Researcher: The target is a bacterial MarR family transcriptional regulator, with this sequence: MIKIKRIYESSGDGDGYRILVDRLWPRGISKGSAHIDVWMKEVAPSADLRKWFNHETEKWEEFTRLYTRELTENKPMLLDIKKLEKEHKTVTLLYGAKDTEHNQAQVLLKVLEKI

The starting nanobody, numbered sequentially along its chain, is: QVQLVESGGGLVQPGRSLRLSCAASGYKVHFGTSAWYRQAPGKQRELVASITVVGRTNYADSVKGRFTISRDNGKNTVYLQMNSLKPEDTAVYYCNVARGEYWGQGTQVTVSS

Predicted starting complex, target first:
Amino acid sequence: MIKIKRIYESSGDGDGYRILVDRLWPRGISKGSAHIDVWMKEVAPSADLRKWFNHETEKWEEFTRLYTRELTENKPMLLDIKKLEKEHKTVTLLYGAKDTEHNQAQVLLKVLEKI
Amino acid sequence: QVQLVESGGGLVQPGRSLRLSCAASGYKVHFGTSAWYRQAPGKQRELVASITVVGRTNYADSVKGRFTISRDNGKNTVYLQMNSLKPEDTAVYYCNVARGEYWGQGTQVTVSS
Repeated sequence: MIKIKRIYESSGDGDGYRILVDRLWPRGISKGSAHIDVWMKEVAPSADLRKWFNHETEKWEEFTRLYTRELTENKPMLLDIKKLEKEHKTVTLLYGAKDTEHNQAQVLLKVLEKI
Repeated sequence: QVQLVESGGGLVQPGRSLRLSCAASGYKVHFGTSAWYRQAPGKQRELVASITVVGRTNYADSVKGRFTISRDNGKNTVYLQMNSLKPEDTAVYYCNVARGEYWGQGTQVTVSS
């Protein structure tokens, strides 16, 4: 099972393996309080793509297309996440953005579900 | 911020061994893929070896069976064991973490009689 949770929500035992998928460390969270297993910056959107998107929802469809391309160009990394899911039963993708519908974790989840 | 410091390079004779080390700070080496690249004069930088979060390794064909990538999470260090060195292995070797985001300064390996 792969879940999505905002990093500012409380952690729980049902989260399983907790992966932060932001390129930048979330504001207002110390590394000691984050309760993450991995900060996987390499799966996050490229710096240029993140800056271009800048949370502008009118760009969402193009962001989805471009980020999906970035992810498929590094398929072994996606397979590593699938292996972690098998090992831990549950993986939780953590993100910092306020928009729960238009964020990179949503795109990553959809890509992971197809493989 | 993130710093990667390579060491262990040098001048060695063909057939000898070297062990490269990449000590990291500011980023845990097991958080993502770690890799060694090399660049010989006049050539493009090429991937030598990589190790993923789950320990999956990959090697360039030219080094398979001779080189081994590993990491020590407690020391936050990535290693490249280089056995049976050849003159063709002469290059600057670079440590890389987080899928190319962080790079070391490089360490020179010269294999020559």

Modeller: All structures and effects here come from computation, not from experimental measurement.

Researcher: The first swap is Phe31→Met in the binder's CDR1, where the ring rests against the target's Val38 and Trp39. What happens?

Modeller: It is predicted to be harmless but no better, so the starting design remains the reference. Met31 trades that packing for a backbone-to-backbone hydrogen bond with Trp39, and the binder's Ala98 and Glu101 settle against the same tryptophan. The binder's Tyr102 switches its hydrogen bond from target Lys41 to Lys31, while binder Thr33 loses its backbone bond to Glu42. Gains and losses seem to cancel.

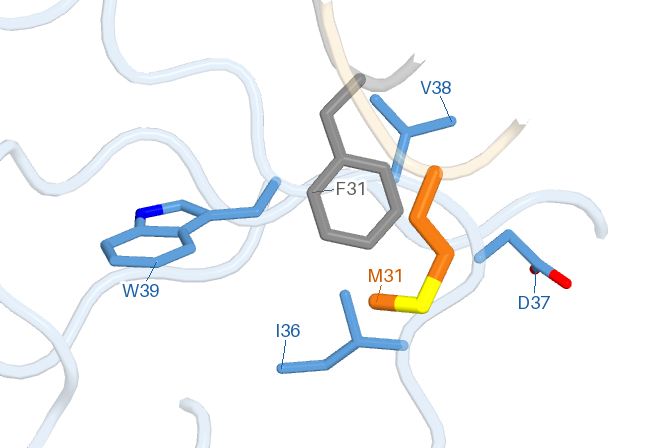
Phe31→Met beside target Ile36, Asp37, Val38 and Trp39, with the old side chain gray, the new one orange and target residues blue. In every panel, a dashed line is a polar contact in that particular model; the text follows the consensus of the predictions, so the two can differ.

Researcher: In CDR2, Arg56 forms a salt bridge with the target's Asp80, lies against Pro76 and hydrogen-bonds to its backbone. What does Arg56→Asp do?

Modeller: The charge reversal is expected to make little difference, and the reference stays. Asp56 sits near the like-charged Asp80, and the binder's Thr52 loses its hydrogen bond there, but a new salt bridge forms with target Lys83. This helix offers both charges, which probably lets either kind of side chain find a partner.

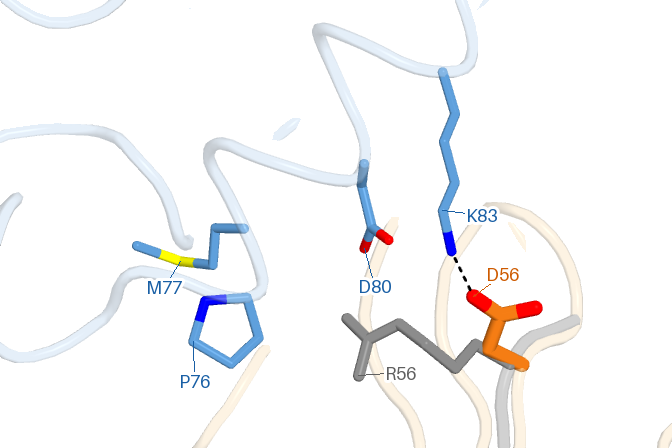
Arg56→Asp with target Pro76, Met77, Asp80 and Lys83.

Researcher: What about Phe31→Leu, again replacing the ring that meets the target's Val38 and Trp39?

Modeller: That is predicted to be harmful. Leu31 leans on target Ile36 instead and bonds backbone to backbone with Trp39. The binder's Tyr102 again moves from Lys41 to Lys31, and both the Thr33 backbone bond to Glu42 and the Thr52 bond to Asp80 disappear. A branched aliphatic chain may seat the loop less well than a flat ring.

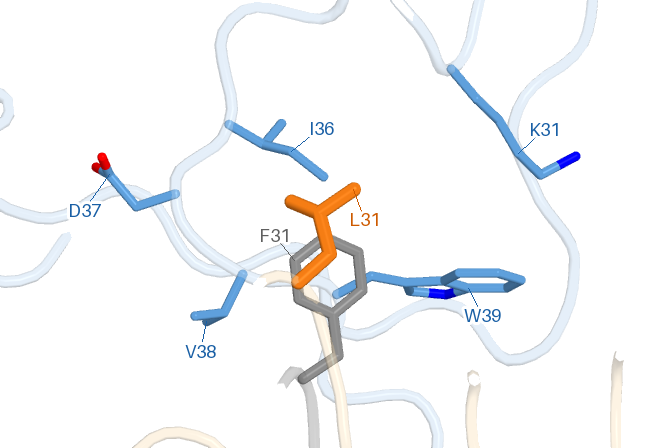
Phe31→Leu with target Lys31, Ile36, Asp37, Val38 and Trp39.

Researcher: Tyr102 in CDR3 hydrogen-bonds to the target's Lys41. How does Tyr102→Ile fare?

Modeller: I expect it to hurt. Ile102 makes no lasting contact with the target. The binder's Phe31 gains a backbone bond with Trp39, but Thr33 loses its own with Glu42. Isoleucine is shorter and has no hydroxyl, so it probably has little to offer a lysine.

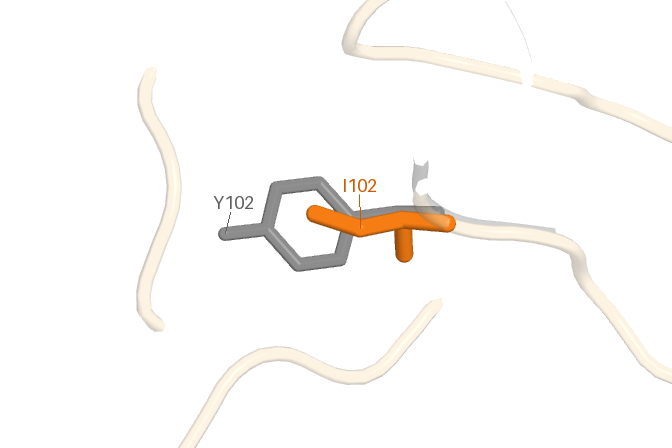
Tyr102→Ile, with the old binder laid onto the new pose and no target residue close enough to draw.

Researcher: Gly32 in CDR1 only grazes the target's Glu42. And if the swap is Gly32→Leu?

Modeller: The prediction is that it is harmful. The variant has no reliable placement on the target, so its contacts are unknown. Glycine may be there for lack of room, or because the loop needs its flexible backbone.

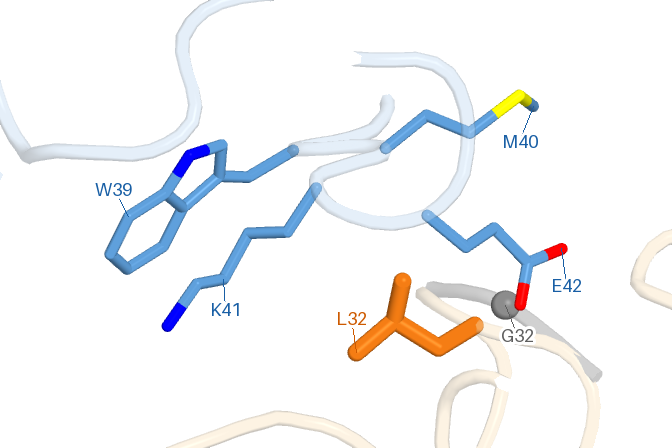
Gly32→Leu laid onto the earlier design's pose, with target Trp39, Met40, Lys41 and Glu42.

Researcher: Val54 in CDR2 nestles against the target's Asp80, Lys83 and Leu84. What comes of Val54→His?

Modeller: It is expected to hurt badly, and no trustworthy arrangement of the complex emerges. Valine is compact and nonpolar, a good match for a leucine and the carbon portions of charged side chains. A larger, polar ring plausibly does not fit there.

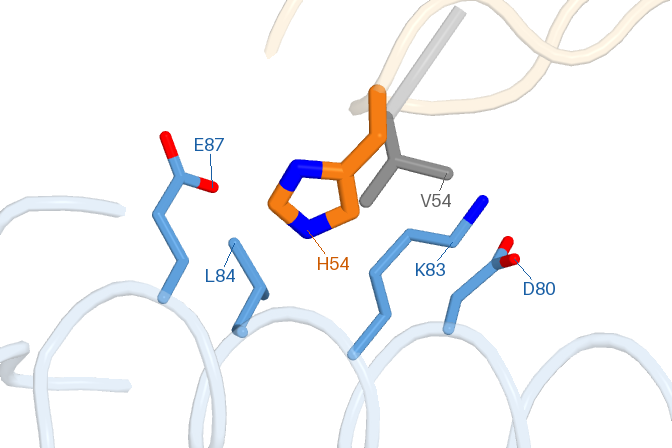
Val54→His laid onto the earlier design's pose, with target Asp80, Lys83, Leu84 and Glu87.

Researcher: Ala98 in CDR3 just brushes the target's Glu42. How does Ala98→Arg turn out?

Modeller: It is predicted to be very harmful, leaving the binder's position uncertain. Arginine could in principle pair with the glutamate, but it needs much more space than alanine, and the target's positive Arg23 and Lys41 are also nearby. Crowding or repulsion could be responsible.

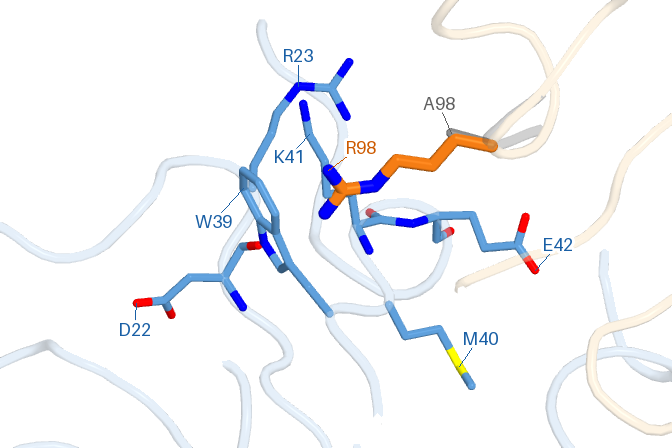
Ala98→Arg laid onto the earlier design's pose, with target Asp22, Arg23, Trp39, Met40, Lys41 and Glu42.

Researcher: Thr52 in CDR2 presses against the target's Asp80 and hydrogen-bonds to it. What is the effect of Thr52→Ala?

Modeller: This swap is predicted to be helpful, and the variant becomes the reference. Ala52 hardly reaches Asp80, and the binder's Arg56 no longer lies against Pro76, so the contacts do not explain the gain. Perhaps threonine's branched side chain is a little too bulky here.

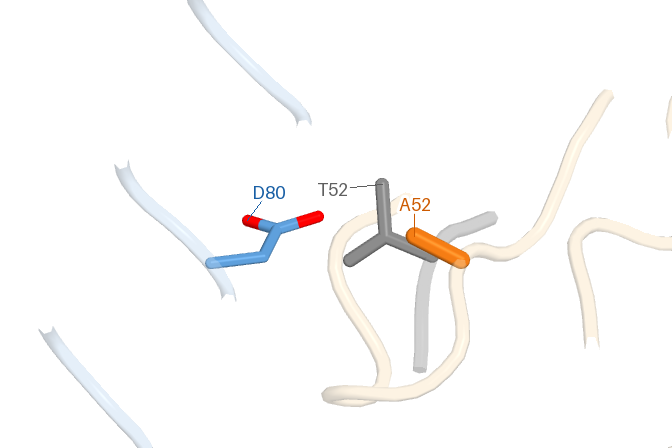
Thr52→Ala with target Asp80.

Researcher: With Ala52 in place, Phe31 still rests on the target's Val38 and Trp39. What does Phe31→Met do now?

Modeller: Here it is expected to hurt a great deal, and the complex cannot be modelled with confidence. The same swap was neutral in the starting design, so tolerance at this position apparently depends on the rest of the binder.

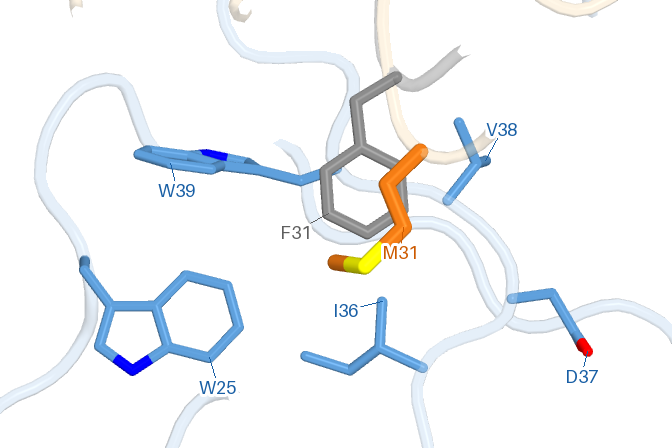
Phe31→Met with target Trp25, Ile36, Asp37, Val38 and Trp39.

Researcher: Next is Ala52→Ser, where the binder's alanine only skims the target's Asp80. What is the result?

Modeller: It is expected to help, so Ser52 goes into the reference. Its hydroxyl restores the hydrogen bond to Asp80, and the binder's Arg56 returns to Pro76. Serine offers threonine's hydroxyl without the extra methyl. Since alanine also beats threonine, small size seems to come first, with the hydrogen bond a further benefit.

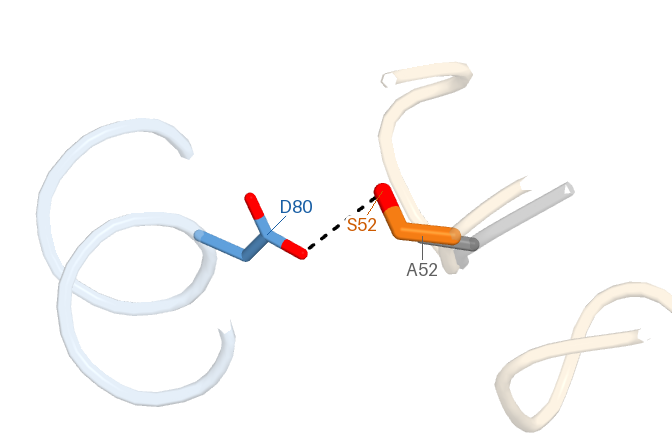
Ala52→Ser with target Asp80.

Researcher: Gly100 in CDR3 has no persistent contact with the target. What about Gly100→Asn?

Modeller: The change is predicted to be helpful, and the reference now carries both Ser52 and Asn100. The asparagine makes no stable target contact either, so there is no direct explanation. It can adopt turn conformations that glycine favors while being less flexible, and might steady the loop.

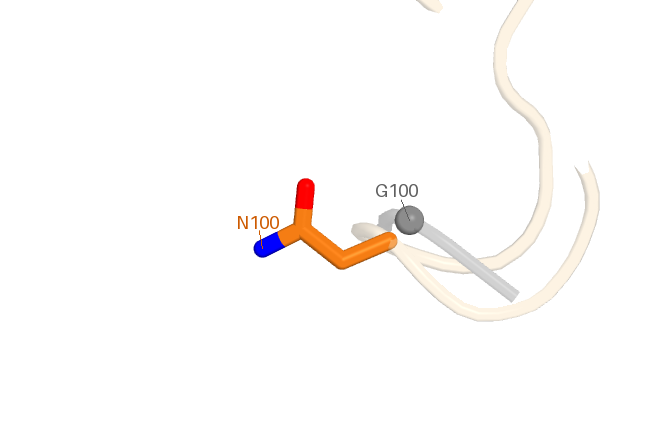
Gly100→Asn, with no target residue close enough to draw.

Researcher: In this reference, Phe31 keeps its contacts with the target's Val38 and Trp39. How does Phe31→Met go here?

Modeller: It is predicted to be harmful. Met31 lies against target Trp25 and forms the backbone bond with Trp39. The binder's Val53 picks up Val38, and its Ala98 and Glu101 pick up Trp39. However, binder Tyr27 loses everything it has in this reference: packing against Trp39 and Lys41, and a hydrogen bond to the Trp39 backbone. Phenylalanine may help hold CDR1 where that tyrosine can reach its partners.

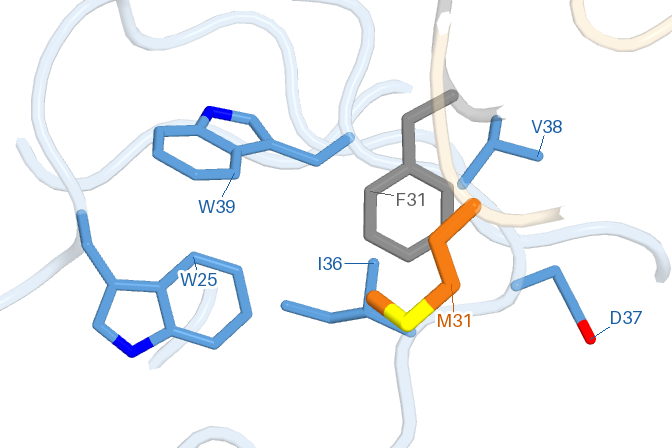
Phe31→Met with target Trp25, Ile36, Asp37, Val38 and Trp39.

Researcher: Thr33 in CDR1 hydrogen-bonds to the target's Glu42 through both backbone and side chain. What follows from Thr33→Asn?

Modeller: I expect it to hurt severely. Asn33 keeps only the backbone bond, and the binder's Val53 comes away from target Met40. Asparagine can donate hydrogen bonds too, but its donor sits farther from the backbone, probably in the wrong place for this glutamate.

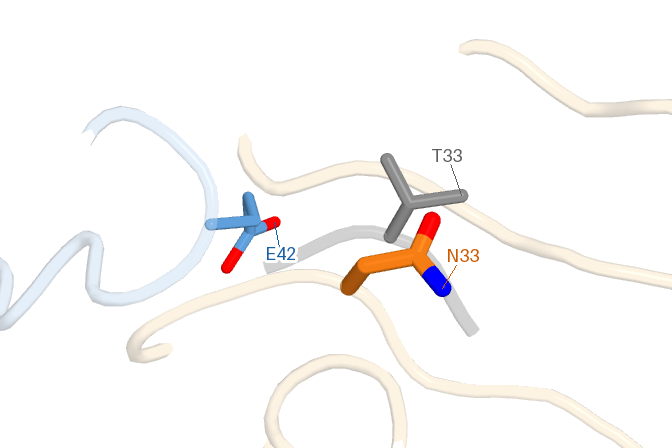
Thr33→Asn with target Glu42.

Researcher: And Val54→Phe, at the binder position that meets the target's Asp80, Lys83 and Leu84?

Modeller: It is predicted to be highly harmful, with no dependable docking. Histidine has a similar effect, and phenylalanine is nonpolar, which suggests that the trouble is the bulk of a ring more than its polarity.

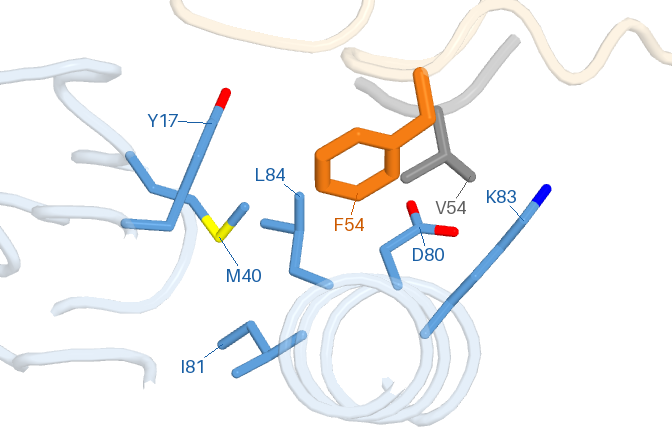
Val54→Phe laid onto the earlier design's pose, with target Tyr17, Met40, Asp80, Ile81, Lys83 and Leu84.

Researcher: Glu101 in CDR3 forms salt bridges with the target's Arg23 and Lys41, and also lies along that lysine. What does Glu101→Gln do?

Modeller: The swap is expected to hurt. Gln101 still lies along Lys41, but both salt bridges are gone. The two side chains have nearly the same shape, so the negative charge is very likely what counts.

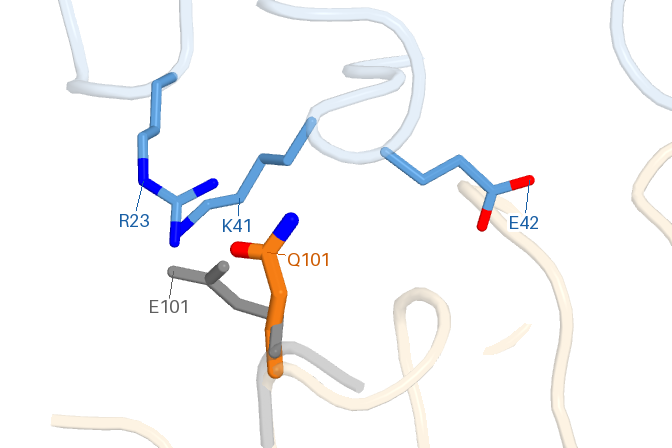
Glu101→Gln with target Arg23, Lys41 and Glu42.

Researcher: How about Val54→Met, replacing the valine against the target's Asp80, Lys83 and Leu84?

Modeller: It is predicted to be harmful, though less so than the rings. Met54 keeps all of that packing, and both it and the binder's Val53 gain backbone hydrogen bonds to Asp80. Binder Arg99 also bonds to the target's Glu73 backbone. These contacts do not account for the decline; a long, flexible chain may simply fit less neatly than valine.

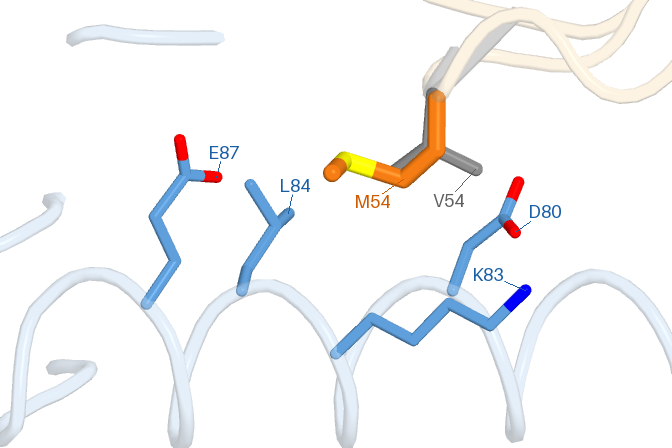
Val54→Met with target Asp80, Lys83, Leu84 and Glu87.

Researcher: Tyr27 in CDR1 sits against the target's Trp39 and Lys41 and hydrogen-bonds to the Trp39 backbone. What happens with Tyr27→Glu?

Modeller: It is expected to hurt, and the binder shifts on the target. Glu27 ends up against target Lys31. The binder's Val29 now meets Lys31 and Trp39, and its His30 bonds backbone to backbone with Trp39, while Phe31 leaves Val38 and Arg99 leaves Asn74. The aromatic ring probably anchors the loop in a way that glutamate cannot.

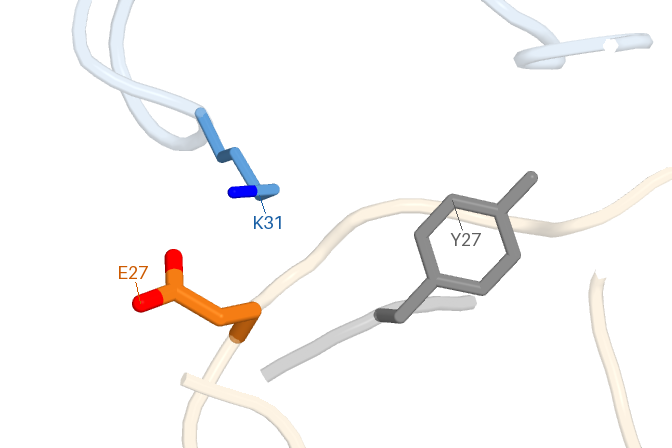
Tyr27→Glu, with the old binder laid onto the new pose, beside target Lys31.

Researcher: Which design comes out best overall?

Modeller: The one with Thr52→Ser/Gly100→Asn. It is predicted to be far better than the start, though its modelled interface is only moderately certain. Its sequence is: QVQLVESGGGLVQPGRSLRLSCAASGYKVHFGTSAWYRQAPGKQRELVASISVVGRTNYADSVKGRFTISRDNGKNTVYLQMNSLKPEDTAVYYCNVARNEYWGQGTQVTVSS

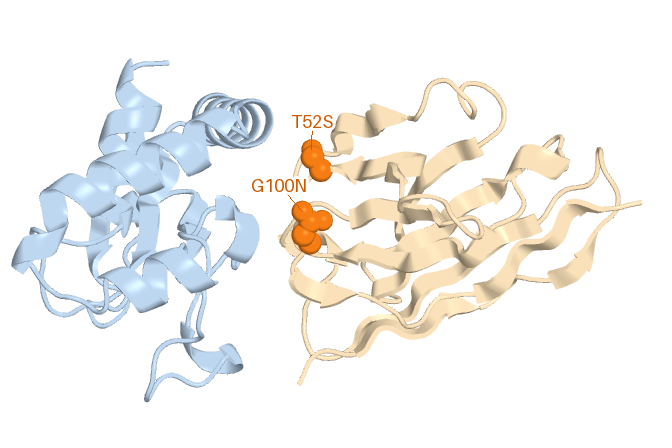
The whole final complex, with the target pale blue, the binder pale orange and the side chains that differ from the start as orange spheres.

Researcher: So what does this target want from a binder?

Modeller: Along the target's stretch from Val38 to Glu42, the predictions favor aromatic binder residues: Tyr27 against Trp39 and Lys41, Phe31 against Val38 and Trp39, and Tyr102 at Lys41. They also favor Thr33 hydrogen-bonding to Glu42, and a negative charge at position 101 for Arg23 and Lys41.

On the helix bearing Asp80, Lys83 and Leu84, they favor compact side chains, with serine at binder position 52 and valine at 54. Position 56 appears to accept either charge, at least in the starting design. Asparagine is preferred to glycine at 100, despite making no steady contact. The binder's Val53 on Met40 and Arg99 on Glu42 and Asn74 complete the interface, but neither is varied here.

The predictions argue against large side chains at 32, 54 and 98, against replacing the aromatic rings or the Thr33 hydroxyl, and against neutralizing Glu101.